# Shaping a minibinder for a cyanobacterial MpsC domain

How do you cover a greasy patch ringed by charges, with a β-strand running alongside? Nonpolar side chains need burying, while charged groups and backbone amides need partners to replace any water they lose. That is the problem posed by this site on the Na+-translocating membrane potential-generating system MpsC domain-containing protein from Cyanophyceae. All structures and binding changes here are computed, not measured.

Target: MQDPVPANNNTGQSLERQVLEKALGLPSASFASAEHSSSIEAQTRPIIDELLRTTSAAIMQLYEERLGKPPRLVSCNLISDRLVVWIEDSITPVEKFLFSEGNQEAQRLCSTVDRLMYQRLAALVERHLKVSVITMTADTCYENGCTGLIAKLSMLSST

Starting 67-residue binder: SERKEEIRRELEELKKILKRLSEDIEELAKEFGGRKFVFSGEEVSYKDLVEEVYEAFERVEEMMESL

Structure prediction before any mutation:
């Protein structure tokens, strides 16, 4: 009987803890420098999950305010130092129309709208989670109307 | 011509979307200017996106004029 040894994911747990500390305005030391991670993580996990839920809600509101309709679903998950965002029904009627035209100009306009939204999403994530987005990749599937985004995060240094 | 009018309506809606996004991107460019991060393997700054928005507006206007 062999279980895969779980990677020691203190890097990702450390980022989650740092996100929490920044969101609460606490110095790092106040979360106990003893790094008693298993007990502290059990206490902080519900708070991180709530931050991810409020981030999802903020993204939904952003889509409604900027594109004119909310997605059906937004989910955010933090895995190690990476935020994974999944958005269902992210495509506006304008984008569906342009995509159906099939010409290169219409496709480029869709891509421009998407890129602008991805950058606005990055800014929202940085403000809401108090992090920096170091790298990001995203794609929108027009056939299925879904958008996926993965952002590598780092904590803001100083303060 | 009914098709042309449908296309015109969609392009007008696209201009409204671009206007709202341009306001966001211009605000971010004022705050973060030349800051860059990597998007899909390419360095991007908010300042570069401002140019992309204006180019998109020009392209929409050209498409509408050609109807």
């Amino acid at each position: 009987m062999q279980d895969p040894v779980p990677a020691n994911n203190n890097t990702g747990q450390s980022l989650e803890r740092q996100v929490l500390e920044k969101a609460l305005g606490l110095p790092s030391a106040s979360f106990a420098s003893a790094e008693h991670s298993s007990s502290i993580e059990a206490q902080t996990r519900p708070i991180i999950d709530e931050l991810l839920r409020t981030t999802s809600a903020a993204i939904m509101q952003l889509y409604e305010e900027r594109l004119g309709k909310p997605p059906r679903l937004v989910s955010c998950n933090l895995i190690s130092d990476r935020l994974v965002v999944w958005i269902e029904d992210s495509i506006t009627p304008v984008e569906k129309f342009l995509f159906s035209e099939g010409n290169q100009e219409a496709q480029r306009l869709c891509s421009t709208v998407d890129r602008l939204m991805y950058q606005r999403l990055a800014a929202l994530v940085e403000r809401h989670l108090k992090v920096s987005v170091i790298t990001m990749t995203a794609d929108t599937c027009y056939e299925n109307g879904c958008t996926g985004l993965i952002a590598k995060l780092s904590m803001l240094s100083s303060t | 011509s009914e098709r042309k009018e449908e296309i015109r309506r969609e392009l007008e809606e696209l201009k409204k979307i671009l206007k709202r996004l341009s306001e966001d991107i211009e605000e971010l460019a004022k705050e973060f200017g030349g800051r860059k991060f990597v998007f899909s393997g390419e360095e991007v700054s908010y300042k570069d996106l401002v140019e992309e928005v204006y180019e998109a507006f020009e392209r929409v206007e050209e498409m509408m004029e050609s109807l």

Substitutions are in the binder, and each mutant is compared with the parent, the best design so far.

## 1. E52L

E52, in the binder's third helix, forms a salt bridge with target R115. Leucine is predicted to impair binding. It touches target T112 and R115, but nonpolar contact probably cannot repay the lost charge pairing.

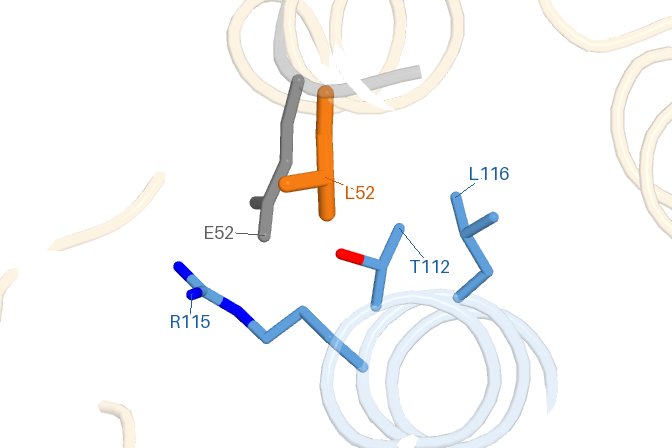
E52L near target T112, R115 and L116, with the old side chain gray, the new one orange and target residues blue. In every panel, a dashed line is a polar contact in that particular model; a bond that most other predictions lack is treated as absent in the text.

## 2. I17P + S40W

I17, in the first helix, rests against target L67. Loop residue S40 hydrogen-bonds to target T137 and the M136 backbone. The predicted loss is large, and the model cannot place this binder reliably. Proline could disrupt the helix, or tryptophan could crowd the target strand.

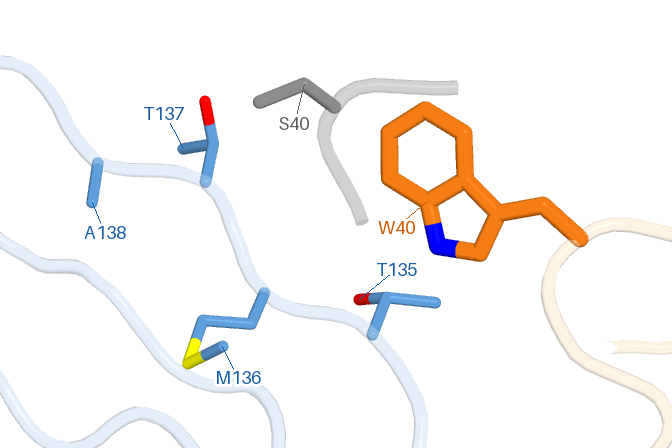
S40W, overlaid on the earlier pose, beside target T135 to A138.

## 3. F39M + V53E

F39, on the binder's first strand, contacts target Y118 and M136 to A138, while third-helix V53 meets target L116. The pair is expected to hurt. Methionine reaches target R115, Y118 and M136, and glutamate only grazes L116. Losing the ring and putting charge beside a leucine are both plausible costs.

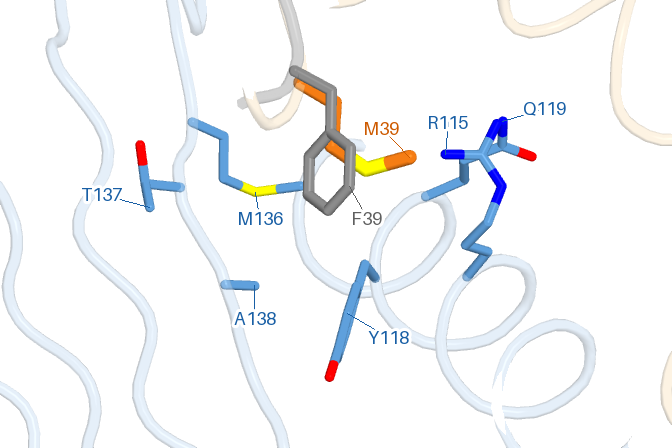
F39M among target R115, Y118, Q119 and M136 to A138.

## 4. D24S

Loop residue D24 forms salt bridges with target R66 and R120. With serine, the design is less likely to bind, by the model. Only a faint contact with R120 remains, so the missing negative charge is the likely cause.

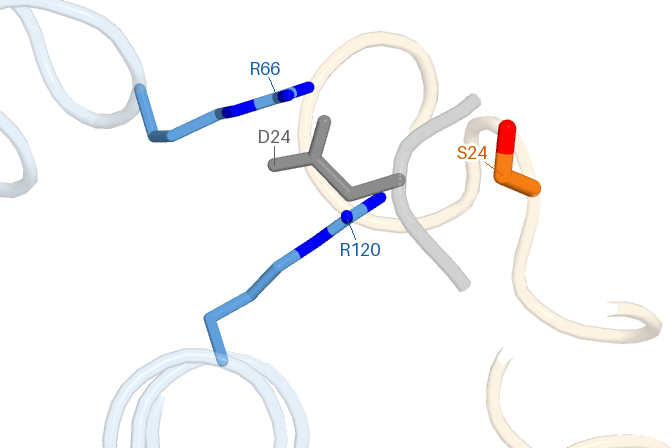
D24S beside target R66 and R120.

## 5. Y46T

Y46, in the third helix, hardly reaches target Q119 and A123. Threonine brings a predicted gain, and this mutant becomes the parent. T46 sits against Q119, while binder L14 and L21 gain target L98 and L67, respectively. The smaller side chain may let the binder settle differently, though binder D24 and I25 lose some contact.

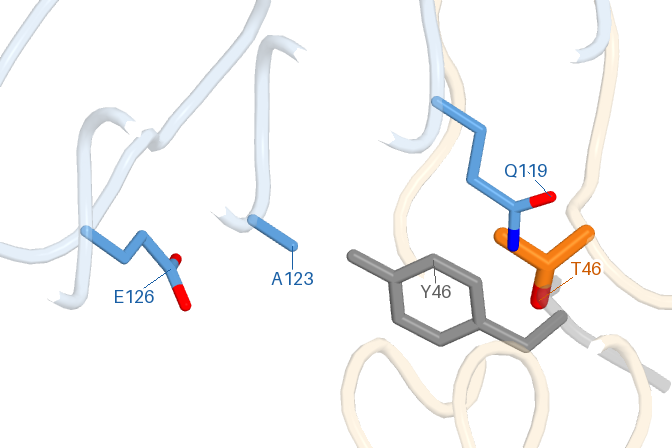
Y46T near target Q119, A123 and E126.

## 6. V38Q + R59I

Strand residue V38 now pairs with the backbone of target M136 and A138 and touches T137. Third-helix R59 lies against target E105 and L109, close to the like-charged R108. The combination is predicted to improve binding, and both substitutions carry forward.

Q38 keeps the same contacts. I59 stays against E105 and L109, and binder E42 and V44 gain contact with target R115. Relief of charge repulsion is a reasonable explanation, but neither substitution is tested alone.

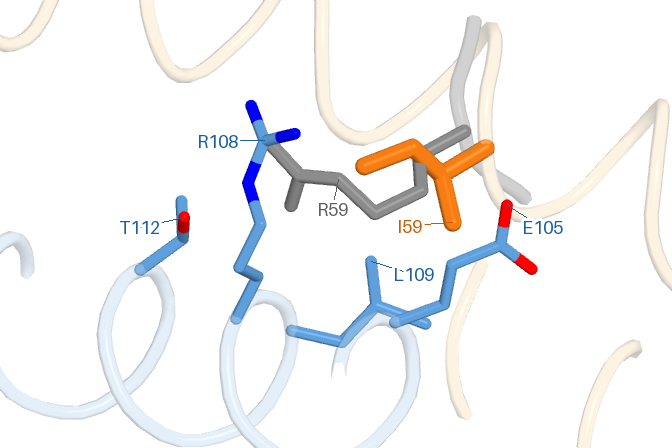
R59I among target E105, R108, L109 and T112.

## 7. F39T

In this parent, F39 nestles among target R115, Y118, Q119, M136 and A138. Threonine is expected to hurt, and it keeps only R115 and Y118. Together with the methionine mutant, this suggests that the hollow between target helix and strand suits a broad ring.

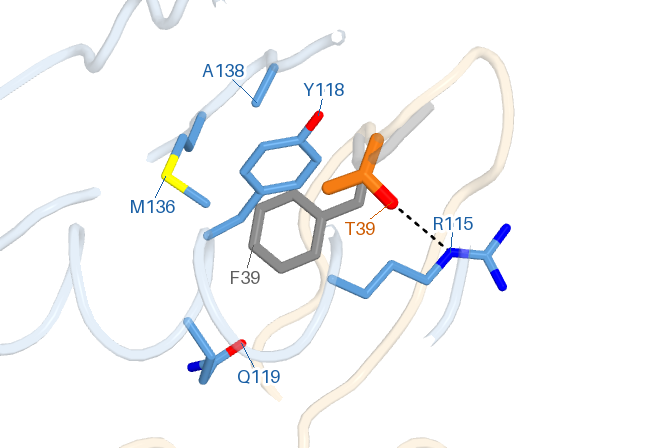
F39T among target R115, Y118, Q119, M136 and A138.

## 8. L28I + A56S

Second-helix L28 touches target R120, and third-helix A56 touches target T112. The result is a predicted loss, although I28 adds target Q119 and S56 hydrogen-bonds to T112. The contacts do not explain it, but both new residues generally favor helices less than the originals.

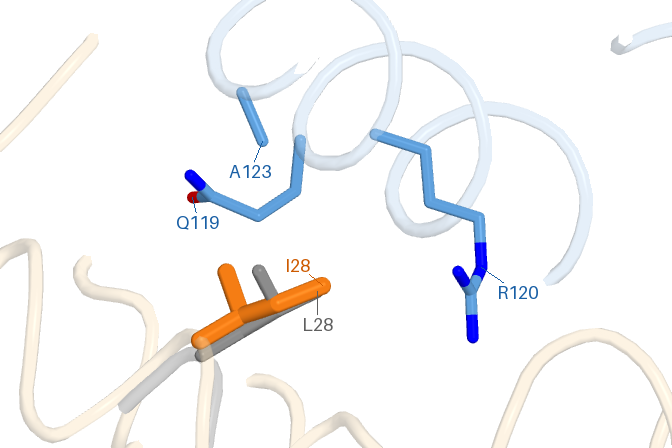
L28I near target Q119, R120 and A123.

## 9. R20N + R35F

R20, in the first helix, lies along target R66 and hydrogen-bonds with it. Loop residue R35 forms a salt bridge with target E126 and hydrogen bonds with S132 and the V133 backbone. This mutant is much less likely to bind, by the model.

N20 retains R66 and adds a bond to the target E65 backbone, whereas F35 merely brushes V133. That points toward the lost polar network at position 35, without isolating it.

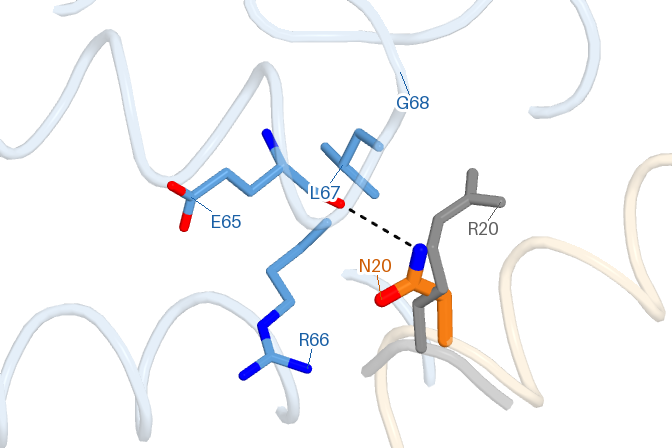
R20N beside target E65, R66, L67 and G68.

## 10. R35F + F37V

R35 ties together target E126, S132 and V133, and nearby F37 covers V133, T135 and M136 on the target strand. Replacing both is predicted to impair binding severely. F35 skims target A122 and V133, and V37 keeps only M136. Polar anchoring and nonpolar coverage shrink together, so either could be responsible.

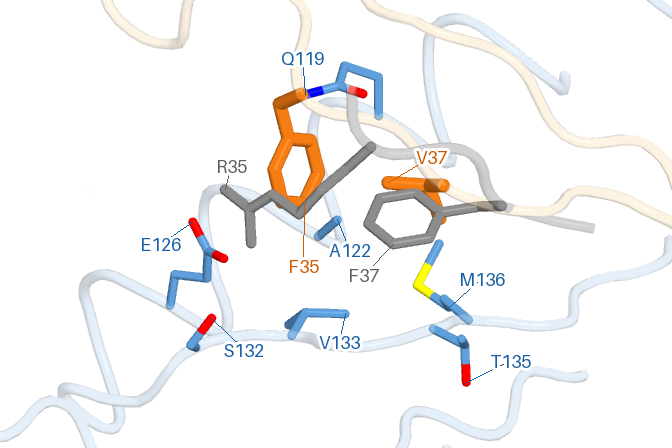
R35F and F37V near target E126, S132, V133, T135 and M136.

## 11. I7L

First-helix I7 leans on target F97. Leucine leaves predicted binding about the same, so the parent stays. It meets the same ring, which seems to accept either branched shape.

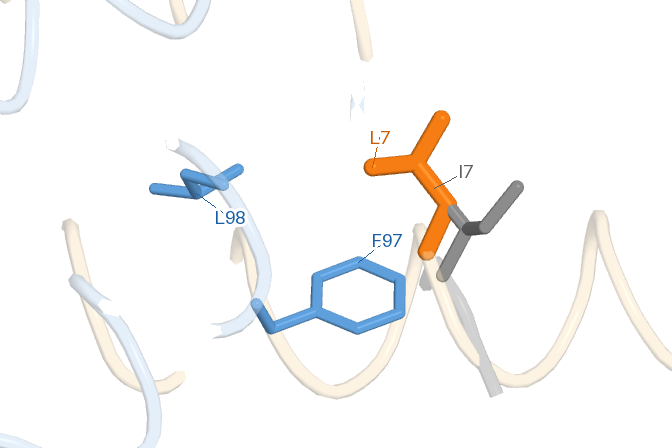
I7L beside target F97 and L98.

## 12. E6K

E6, also in the first helix, has no consistent target partner in this parent. Reversing its charge makes no appreciable predicted difference, and lysine is not kept. K6 reaches target F97, but the contact is probably too peripheral to matter.

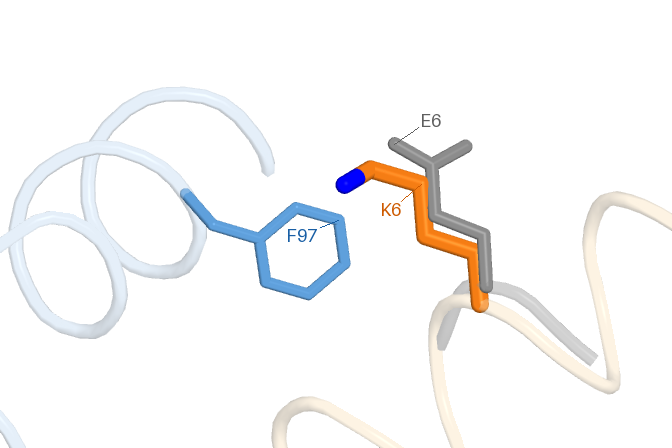
E6K beside target F97.

## 13. I25V + E52L

Second-helix I25 contacts target L116, and E52 pairs with target R115. The model predicts a large loss. V25 scarcely reaches target L116 and R120, L52 scarcely reaches T112 and R115, and binder T46 loses its hydrogen bond to target Q119. E52L alone is unfavorable in the starting design. Shortening I25 may add to that, though the parent differs too.

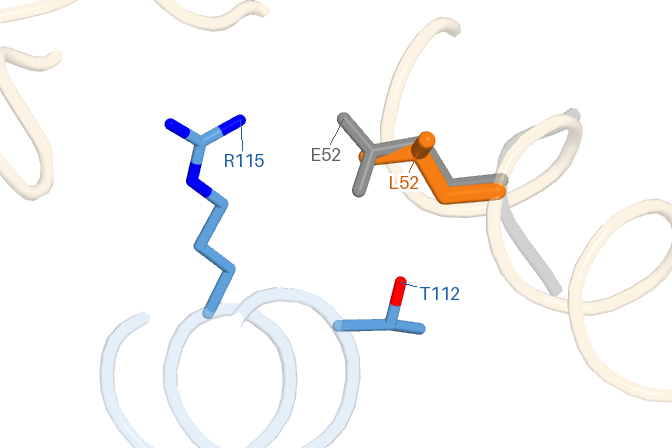
E52L beside target T112 and R115.

## 14. E10D + E55D

First-helix E10 touches target F97, while third-helix E55 forms a salt bridge with target R108. Predicted binding is essentially unchanged, and the parent stands. D10 still meets F97, but D55 has no regular partner, suggesting that this salt bridge contributes little.

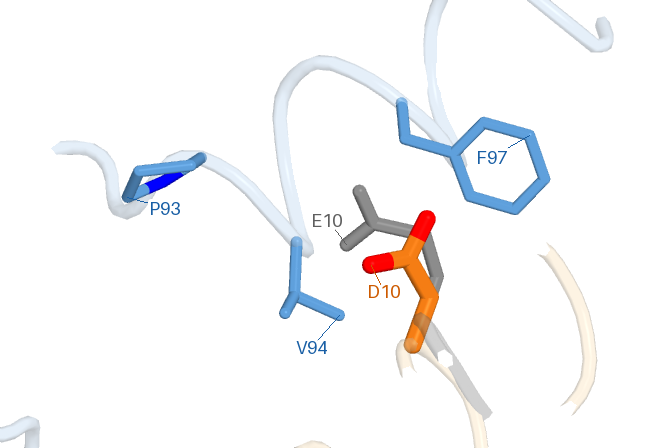
E10D near target P93, V94 and F97.

## 15. E31S + R35F

Second-helix E31 makes no lasting target contact, whereas R35 bonds to target E126, S132 and V133. The pair is expected to hurt badly. Neither new residue holds onto the target. R35F is never tested alone, but every mutant containing it shows a large predicted loss, which implicates the missing arginine.

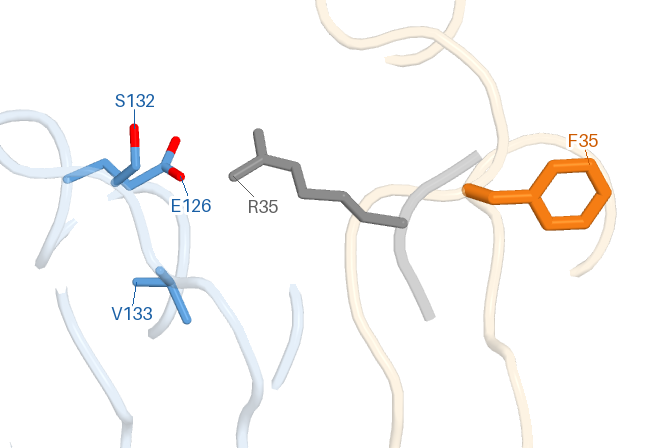
R35F near target E126, S132 and V133.

## 16. Q38N

Q38 pairs with the backbone of target M136 and A138 and rests on T137. With asparagine, the design is about as likely to bind, by the model, so glutamine stays. The contacts persist, probably because the hydrogen bonds come from the backbone.

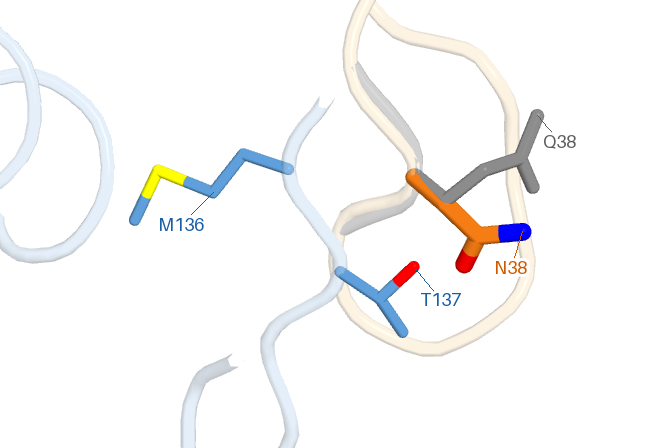
Q38N beside target M136 and T137.

## 17. F37V

F37 spreads across target V133, T135 and M136. Valine alone produces a large predicted loss. It makes only glancing contact with target V133, I134 and M136. Binder Q38 loses its backbone bond to target A138, and binder S40 now pairs with target M136. The ring may therefore help hold the strands in register.

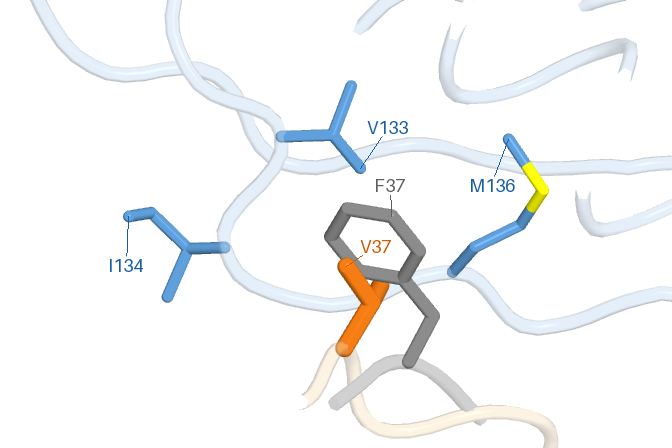
F37V near target V133, I134 and M136, with the old binder overlaid on the new pose.

## The resulting design

The best design is mutant 6, carrying V38Q + Y46T + R59I. It is predicted to bind far better than the start, with a confidently modelled interface.

Its sequence: SERKEEIRRELEELKKILKRLSEDIEELAKEFGGRKFQFSGEEVSTKDLVEEVYEAFEIVEEMMESL

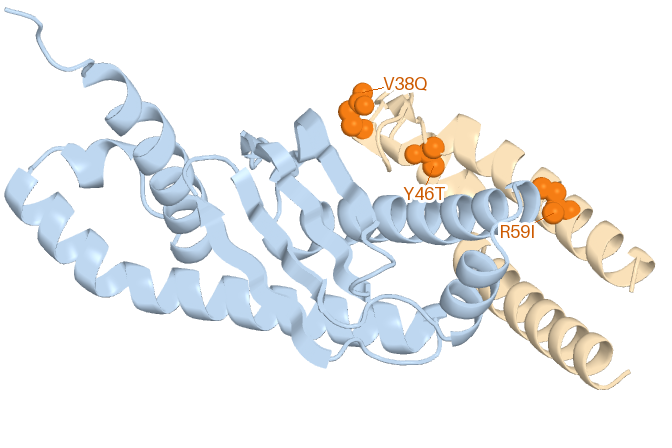
The final complex, with the target pale blue, the binder pale orange and side chains that differ from the start as orange spheres.

## What this target wants

Along the target strand, the predictions favor backbone pairing through binder positions 38 and 40, supported by aromatic rings at 37 and 39. They also favor arginine at 35, facing target E126, S132 and V133.

On the target helices, the modelled nonpolar contact comes from binder L14, L21, I25, V53, I59 and V60, covering target residues such as L109 and L116. Acidic side chains are favored at binder 52, opposite target R115, and, at least in the starting design, at 24, near target R66 and R120. Threonine is preferred to tyrosine at binder 46, and isoleucine at 59 may help by removing a positive charge near target R108.

Binder positions 6, 7, 10, 38 and 55 tolerate the side chains tried. The predictions argue against shrinking the strand's rings or giving up the charges at 35 and 52. On weaker evidence from paired substitutions, they also discourage proline in the first helix, bulk at 40 and charge against target L116.